A nanobody against a bacterial nucleotidyl transferase domain

The target is a bacterial protein containing a polymerase nucleotidyl transferase domain, and the sequence used may be only part of the full protein. The binder is a 126-residue nanobody, numbered sequentially along its chain rather than by an antibody scheme. All structures and changes in binding described here are computed, not measured.

Target sequence: MANPLLDIPPDHLQIVRYILQKHVPQYEVWAFGSRVKGTTKKYSDLDLCVISDSPLDFSIVGAMADDFSDSDLPWKVDIVDWATTSESFRKIIEHNKVVVQQRQI

Starting nanobody: QVQLVESGGGLVQPGGSLRLSCAASGSTDRRWLMGWYRQAPGKQRELVAHIDYYGGTNYADSVKGRFTISRDNAKNTVYLQMNSLKPEDTAVYYCNEYSKRRIGGSYYLYEFVESWGQGTQVTVSS

The predicted pose of the binder on its target:
């Protein structure tokens, strides 16, 4: 894909990136689904995949989900764990993704 | 858990039309992506069309303008209307679903579970 679009207002994207950096700074995170494929409705979920090597710690993800729920974002943020995602679904994610957080070394 | 049952296949002459149906059952939080794949003898299974929960569609280039995918969320059914059929559309057509499902007691972690139907034969021949 030459120029994939993430269909999120810039101020909302800043909120998303802040919360991701707060809770999972060590992970690369991809957006996928309708907001990347151009099939977005106004209140479509934001699907995020955390590019994990092993299953994510529930307490970290829970705290992150609480921050998303308490934020001014007008839609749900759903978290997907790469480590537990099937190979076939990984291909669907990879086909239409936007990197929203780079992995720190 | 999720069961997919295809119907509507058959024998049709070139230029004809068929409508495939796929009825989904089984527990899930959301039928996130539903679609059709096809496999002709000696060929790899290929995507025909997908439709997401919000109605967004994607088509293989070979079927654009001839095939239309739609879904009825109330009936848990996805349809493939196939018009202007060609002999090269001859294949077994498989219904496919990625079901969004909550992990355990979490309300924020999800997985996607892949399900396939058994297939329905479409034959386009004079």
């Amino acid at each position: 894909m030459a120029n994939p679009l993430l269909d999120i207002p810039p101020d909302h994207l800043q909120i998303v990136r802040y919360i991701l950096q707060k809770h999972v700074p060590q992970y690369e995170v991809w957006a996928f689904g309708s907001r990347v494929k151009g099939t977005t409705k106004k209140y479509s979920d934001l699907d995020l995949c955390v590019i994990s090597d092993s299953p994510l710690d529930f307490s970290i993800v829970g705290a992150m989900a609480d921050d998303f729920s308490d934020s001014d974002l007008p839609w749900k943020v759903d978290i997907v764990d790469w480590a537990t995602t099937s190979e076939s679904f990984r291909k669907i994610i990879e086909h239409n993704k936007v990197v929203v957080q780079q992995r720190q070394i | 858990q999720v069961q997919l049952v295809e119907s509507g296949g058959g024998l049709v002459q070139p230029g004809g039309s068929l409508r495939l149906s796929c009825a989904a059952s089984g527990s899930t939080d959301r039928r996130w992506l539903m679609g059709w794949y096809r496999q002709a003898p000696g060929k790899q299974r290929e995507l025909v069309a997908h439709i997401d929960y919000y109605g967004g569609t994607n088509y293989a280039d070979s079927v654009k303008g001839r095939f239309t995918i739609s879904r009825d969320n109330a009936k848990n059914t996805v349809y493939l209307q196939m018009n202007s059929l060609k002999p090269e559309d001859t294949a077994v057509y498989y219904c496919n679903e990625y079901s969004k499902r909550r992990i355990g007691g979490s309300y924020y972690l999800y997985e996607f579970v892949e399900s396939w139907g058994q297939g329905t034969q479409v034959t386009v021949s004079s």

The site spans several helices, strands and loops of the target. It includes an acidic cluster (D45, D47, D78), a hydrophobic patch (F32, V80, F89, I92), an exposed strand edge at I79, and a helix running through F58, V61, G62, A65 and D66. The nanobody meets it with all three CDR loops. Each mutant is compared with the parent, meaning the best design up to that point.

1. E114T changes a CDR3 glutamate that hydrogen-bonds to the target's S88. The predicted effect on binding is unfavorable, and the parent stays. The mutant cannot be placed reliably on the target, so its contacts are unknown. Threonine is shorter and uncharged and may not reach S88, though that is only an inference.

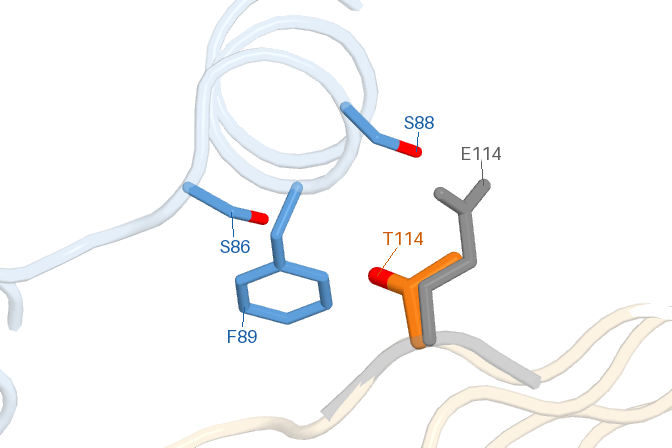
E114T beside target S86, S88 and F89, with the old side chain gray, the new one orange and the target's residues blue. Throughout, dashed lines are the polar contacts of just the one model drawn; the text follows the consensus of the predictions, so the two can differ.

2. Y98M+L109Q alters two CDR3 positions: Y98 rests against the target's F89 and I92, and L109 against its F58, V61 and I79. With these swaps, the modelled association deteriorates sharply, and neither is kept. No dependable pose emerges. Removing an aromatic ring from one hydrophobic patch and putting a polar amide into another could each be costly, and this mutant cannot separate them.

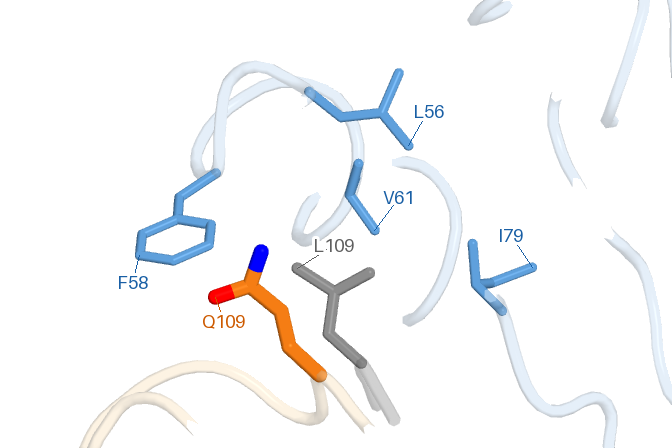
L109Q, with the mutant laid onto the parent's pose, near target L56, F58, V61 and I79.

3. T57H+Y107E replaces a CDR2 threonine that only grazes the target's T39 and a CDR3 tyrosine that hydrogen-bonds to its D66. Relative to the parent, the mutant is predicted to be an equivalent binder, and it is not adopted. H57 remains at the fringe, while E107 finds no lasting partner, as might be expected of an acid near an aspartate. The tyrosine's bond to D66 appears dispensable in this parent.

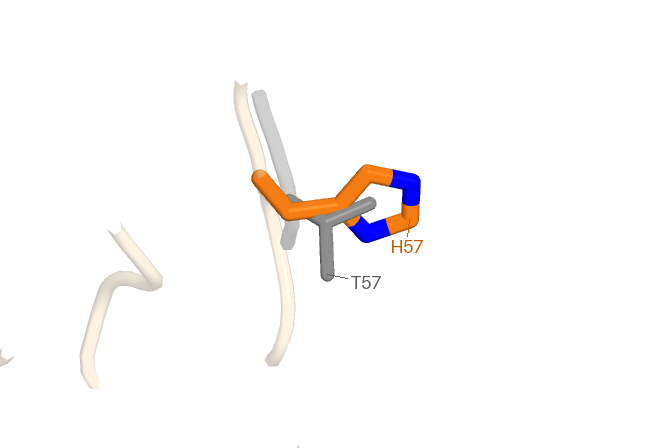
T57H, with no target residue close enough to be drawn.

4. Y110L replaces a CDR3 tyrosine that hydrogen-bonds to the target's K76, lies against D78 and pairs backbone to backbone with I79. The computed effect on binding is unfavorable, so the swap is dropped. L110 still touches D78, but the K76 bond and the backbone pairing disappear, and the neighboring binder residue L109 loses its contact with I79. A ring at 110 may help hold this stretch of the loop against the target's strand.

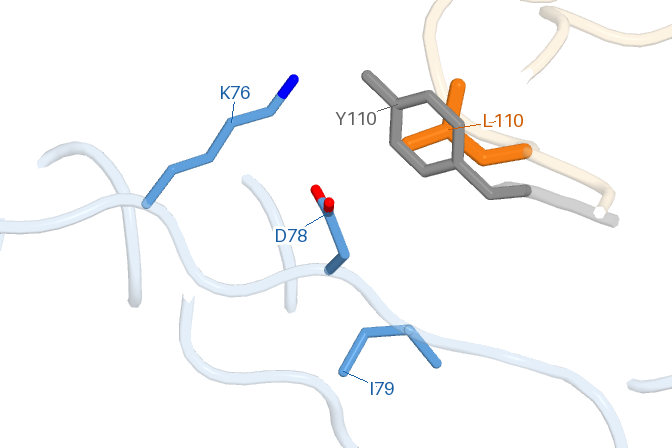
Y110L beside target K76, D78 and I79.

5. Y98N changes only the tyrosine that sits on the target's F89 and I92. The predicted association weakens greatly, and the parent stands. The model gives no trustworthy placement for the mutant. A small, polar asparagine probably cannot cover the hydrophobic surface that the ring covers, and a swap at this position alone is enough for a large predicted loss.

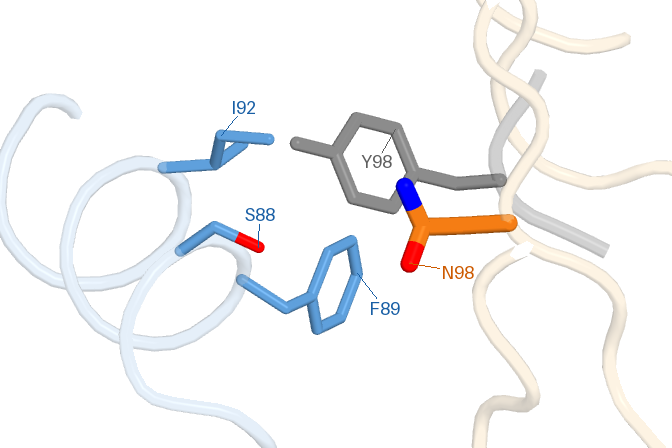
Y98N beside target S88, F89 and I92.

6. Y108G+Y110F changes two CDR3 tyrosines. Y108 lies along the target's V61, G62 and A65 and hydrogen-bonds to the backbone of F58, while Y110 contacts K76 and D78; both pair with the backbone of I79. The mutant is predicted to be a better binder than the parent and takes its place. G108 and F110 both keep the backbone pairing, and F110 still rests on D78, but the helix contacts of 108 and the K76 bond are gone. Lost contacts do not explain a gain. Glycine may let the loop settle with less crowding, although neither swap can be credited from this mutant alone.

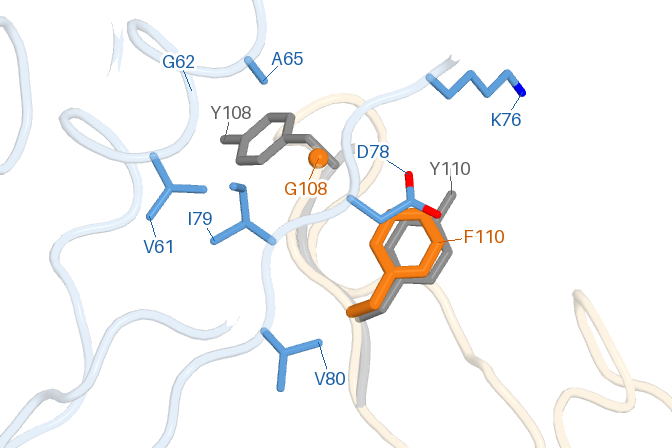
Y108G+Y110F with target V61, G62, A65, K76, D78, I79 and V80.

7. Y98I+L109Y revisits the binder's tyrosine on target F89 and I92 and its leucine on target F58, V61 and I79. The predicted effect on binding is strongly unfavorable, and both swaps are discarded. I98 touches F89 but no longer I92. Y109 keeps the leucine's partners and adds the target's D81, and the binder's E114 gains a hydrogen bond to target S86. Thinner coverage at 98 is a plausible cause, though the larger ring at 109 may also fit poorly.

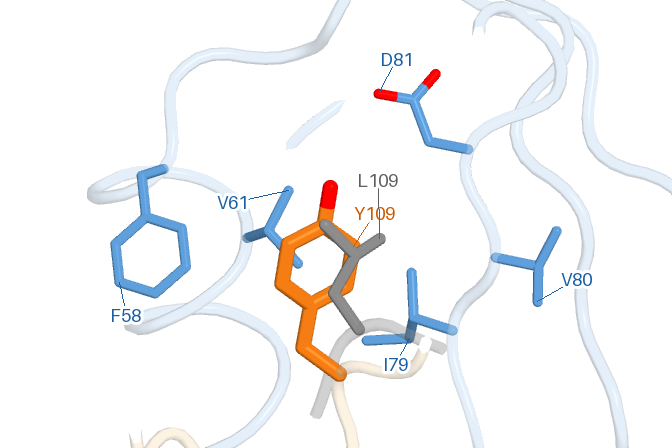
L109Y among target F58, V61, I79, V80 and D81.

8. Y98D+Y107W replaces the tyrosine on the target's F89 and I92, along with Y107, which in this parent only brushes the target's A65. The modelled association falls off steeply, so the parent is retained. The mutant has no reliable pose. Burying a carboxylate against hydrophobic side chains is expensive, and the result matches the other swaps at 98. It says little about tryptophan at 107.

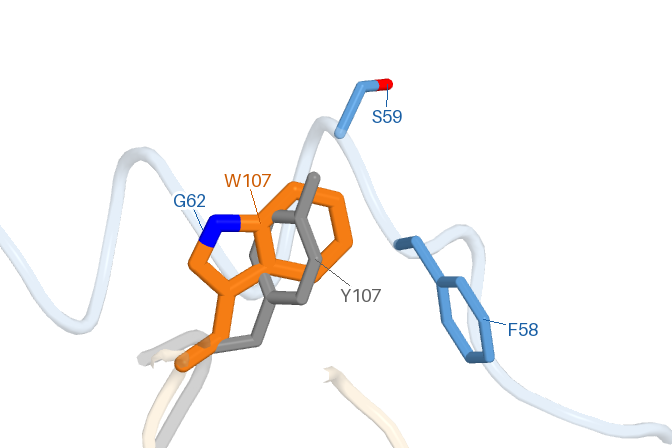
Y107W near target F58, S59 and G62.

9. Y107R changes that same lightly engaged tyrosine near the target's A65, this time alone. Relative to the parent, the mutant is a better predicted binder and is carried forward. R107 forms a salt bridge with the target's D66, lies against G62 and hydrogen-bonds to its backbone. The binder's S106 also comes to rest on target F58. The gain probably comes from a flexible hydrogen-bond donor engaging a helix that the tyrosine scarcely touches.

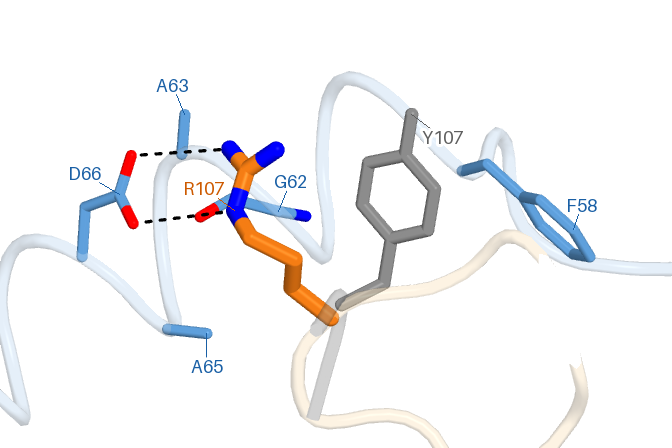
Y107R beside target F58, G62, A63, A65 and D66.

10. G108Y restores the original tyrosine in place of a glycine whose contact is a backbone hydrogen bond with the target's I79. The computed effect on binding is strongly unfavorable, and glycine stays. Y108 presses on the target's G62 and A65, but the I79 bond is lost, R107 leaves G62 and S106 leaves F58. The binder's R102 also ends up near the target's K76, a like charge. The ring seems to compete with R107 for the helix and displace the loop. This isolates the value of G108, at least with arginine beside it.

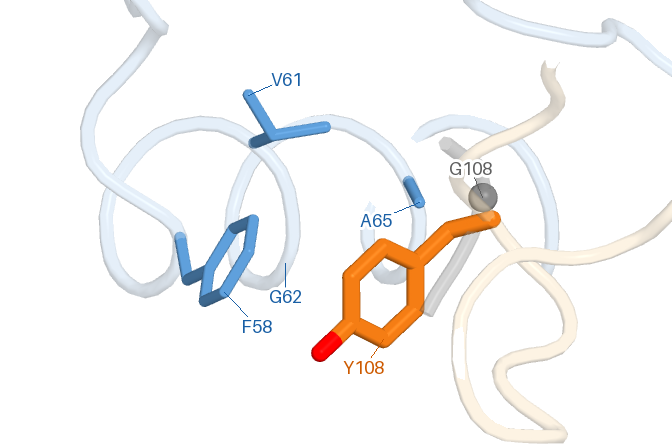
G108Y beside target F58, V61, G62 and A65.

11. S99R changes a CDR3 serine that has no consistent contact with the target. The predicted association improves, and this mutant becomes the parent. R99 makes no consistent contact either, and the binder's Y54 loses its hydrogen bond to the backbone of target D45. The contacts do not account for the gain. An effect on loop shape or a longer-range attraction to the acidic site is possible.

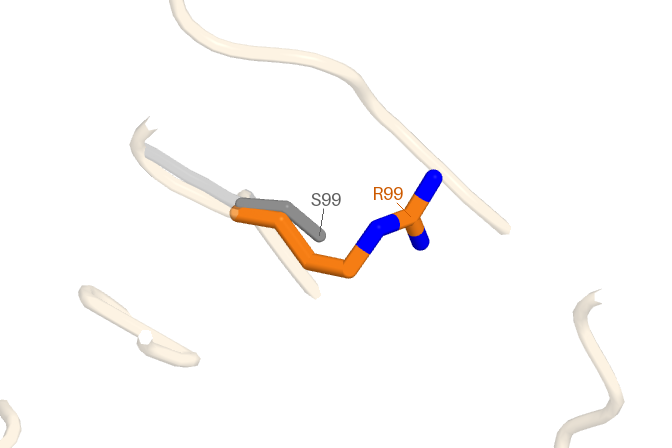
S99R, with no target residue near enough to be drawn.

12. R107K replaces the arginine that engages the target's G62 and forms a salt bridge with D66. Lysine gives an equivalent binder in the prediction, so the parent keeps arginine. K107 lies against D66 and preserves the salt bridge, without the G62 contacts. Those contacts appear optional as long as D66 is engaged.

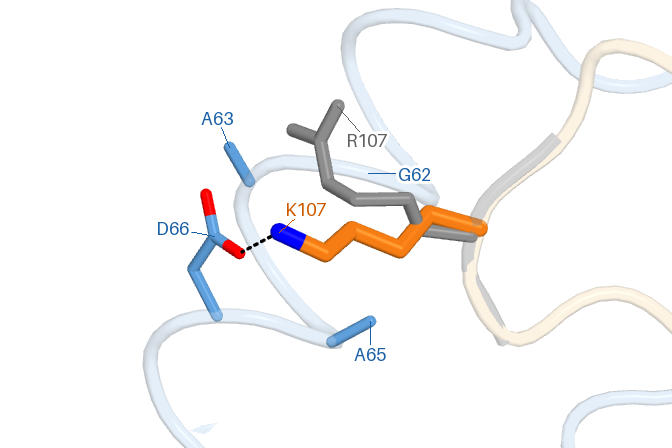
R107K beside target G62, A63, A65 and D66.

13. K100P+F112L changes a CDR3 lysine that forms salt bridges with the target's D45, D47 and D78, and a phenylalanine that packs against its F32, V80 and F89. The predicted effect on binding is severely unfavorable, and neither swap survives. No convincing pose is found. Proline removes the charge facing the acidic cluster and constrains the backbone, while leucine offers less surface to the hydrophobic patch. Either or both could be responsible.

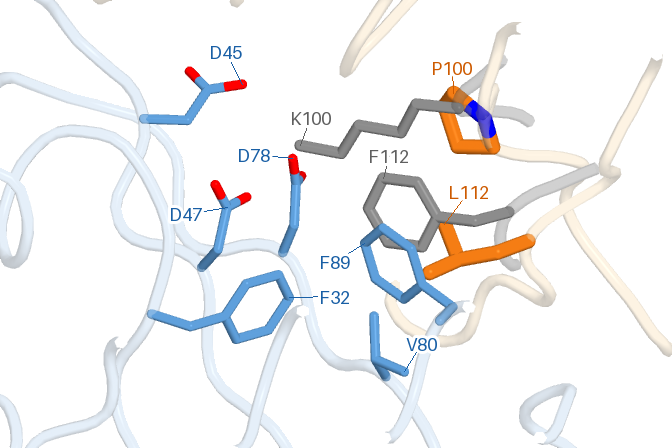
K100P+F112L with target F32, D45, D47, D78, V80 and F89.

14. Y98I now appears alone, in a parent where Y98 covers the target's F89 and I92 and also hydrogen-bonds to S88. The computed association deteriorates greatly, and tyrosine is retained. I98 touches only F89, and the return of the bond between binder Y54 and the backbone of target D45 does not compensate. Hydrophobicity alone seems insufficient here. Together with the other swaps at 98, this suggests that the position needs the reach and flat face of the ring, and perhaps its hydroxyl.

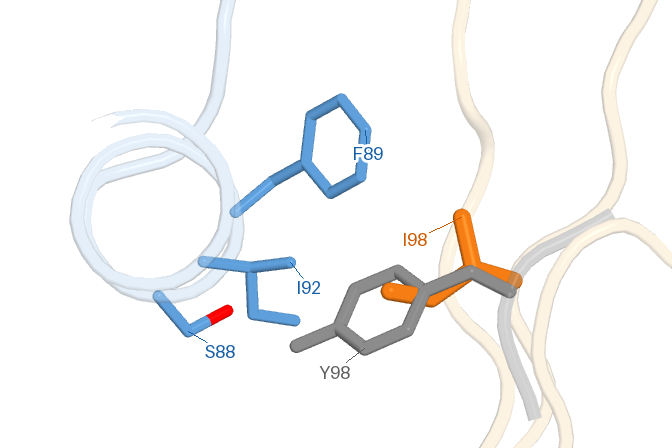
Y98I beside target S88, F89 and I92.

15. G56S+I103V changes a CDR2 glycine on the margin of the target's K37 and T39, and a CDR3 isoleucine that rests on its F58. The mutant is predicted to bind about as well as the parent, which stays. S56 adds a hydrogen bond to T39, and V103 keeps the F58 contact. A hydrogen bond at an exposed edge may gain little because it only replaces one with water.

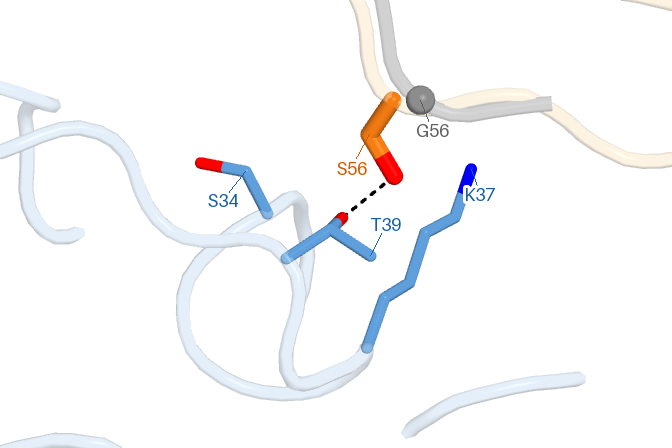
G56S near target S34, K37 and T39.

16. G104W+R107N replaces a CDR3 glycine that just reaches the target's F58 and the arginine that engages its G62 and D66. The modelled effect on binding is essentially nil, and the swaps are not taken up. W104 hardly meets F58 despite its size. N107 keeps the G62 contacts and hydrogen-bonds to D66. Unless the swaps offset each other, a neutral donor can do the job of a positive charge at 107.

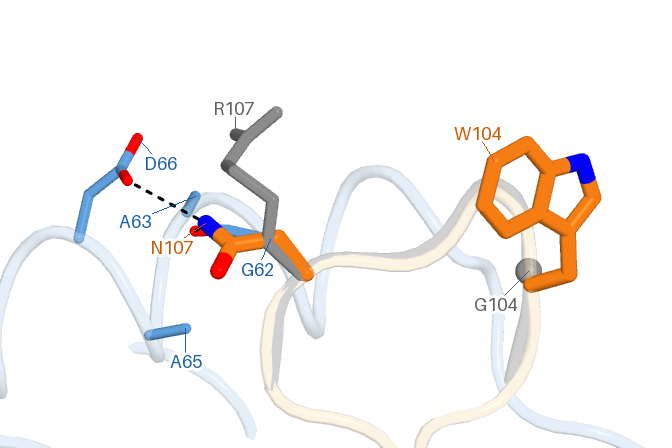
G104W+R107N, with target G62, A63, A65 and D66 drawn.

17. G104I changes only the glycine at the edge of the target's F58. The predicted association holds, and the parent is unchanged. Isoleucine, like tryptophan, makes only glancing contact. A side chain here probably points mostly away from the target, so added bulk buries little.

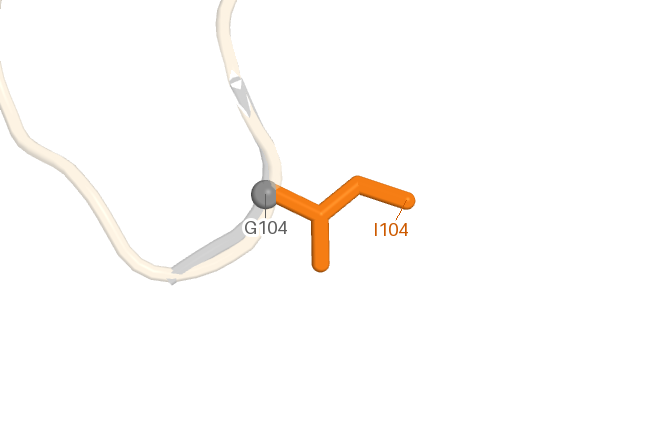
G104I, with no target residue within drawing distance.

18. W32Y+Y54D changes a CDR1 tryptophan that packs on the target's F32, G33 and F89 and hydrogen-bonds to D47, and a CDR2 tyrosine that lies on its K41 and S44. The mutant is a poorer predicted binder than the parent and is set aside. Y32 contacts D47 and F89, keeping the hydrogen bond, but loses target F32 and G33. D54 stays on K41 and hydrogen-bonds to the target's S34 and S44. The smaller ring may fill the site less well, or the added acid may be unwelcome near the acidic cluster; the two cannot be told apart.

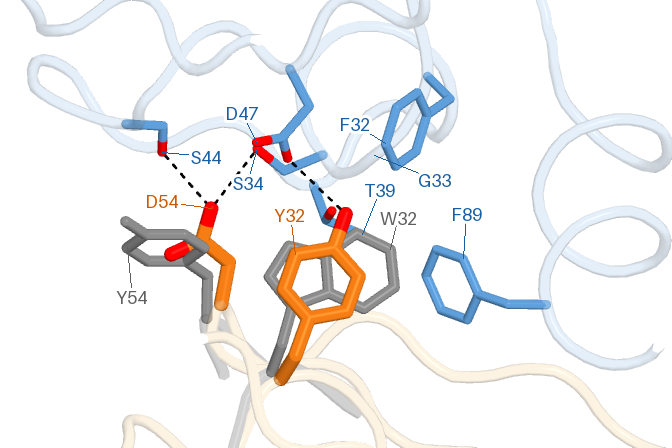
W32Y+Y54D with target F32, G33, S34, T39, S44, D47 and F89.

19. L33F enlarges a CDR1 leucine that touches the target's I92. The predicted effect on binding is strongly unfavorable, and leucine stays. F33 reaches target F89 as well as I92, and the binder's N58 gains a hydrogen bond to target H95. However, the binder's W32 loses its contacts with target F32, G33 and D47. The added bulk appears to dislodge its neighbor, costing more than it gains.

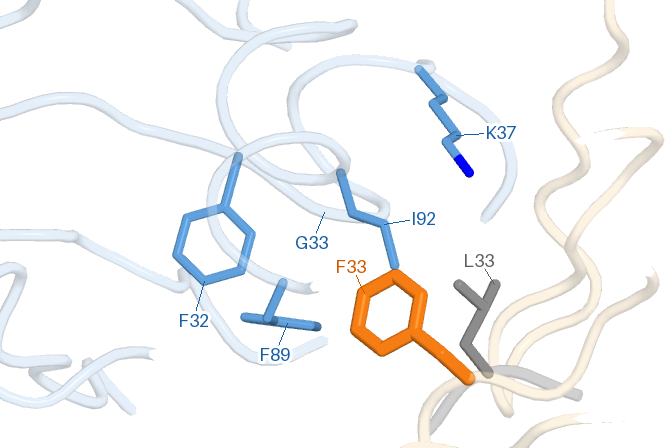
L33F near target F32, G33, K37, F89 and I92.

The best design overall is mutant 11, which carries S99R+Y107R+Y108G+Y110F. It is predicted to bind far better than the starting nanobody, and its modelled interface is confident.

Final nanobody: QVQLVESGGGLVQPGGSLRLSCAASGSTDRRWLMGWYRQAPGKQRELVAHIDYYGGTNYADSVKGRFTISRDNAKNTVYLQMNSLKPEDTAVYYCNEYRKRRIGGSRGLFEFVESWGQGTQVTVSS

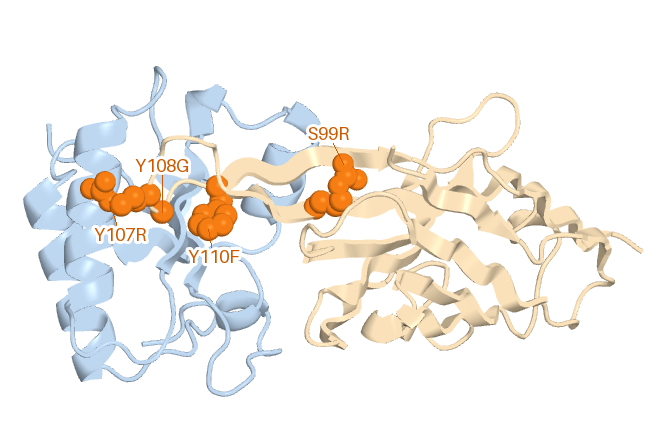
The whole final complex, with the target pale blue, the binder pale orange and the side chains that differ from the start as orange spheres.

The predictions favor a binder that covers the target's patch of F32, V80, F89 and I92 with closely fitted hydrophobic side chains. The binder's Y98 has the clearest support, since every mutant that replaces it fares far worse. W32 and F112 complete the cover, and L33 leaves W32 room where phenylalanine does not. The target's acidic cluster is met by the binder's K100 and R30. W32, K100 and F112 are changed only in pairs and R30 not at all, so their individual importance is less certain.

Along the target's I79 strand, the predictions favor backbone pairing through glycine at binder position 108 and an aromatic residue at 110, with L109 on the target's F58 and V61. Position 107 suits a hydrogen-bond donor that reaches the target's D66: arginine, lysine or apparently asparagine. Arginine at 99 is favored without a visible contact, and E114 is worth keeping on the evidence of one early swap. Binder positions 56, 57, 103 and 104 tolerate the swaps tried but show no gain. The changes to avoid are a smaller or non-aromatic residue at 98, leucine at 110, and bulk at 33 or 108 that adds contacts of its own while displacing its neighbors.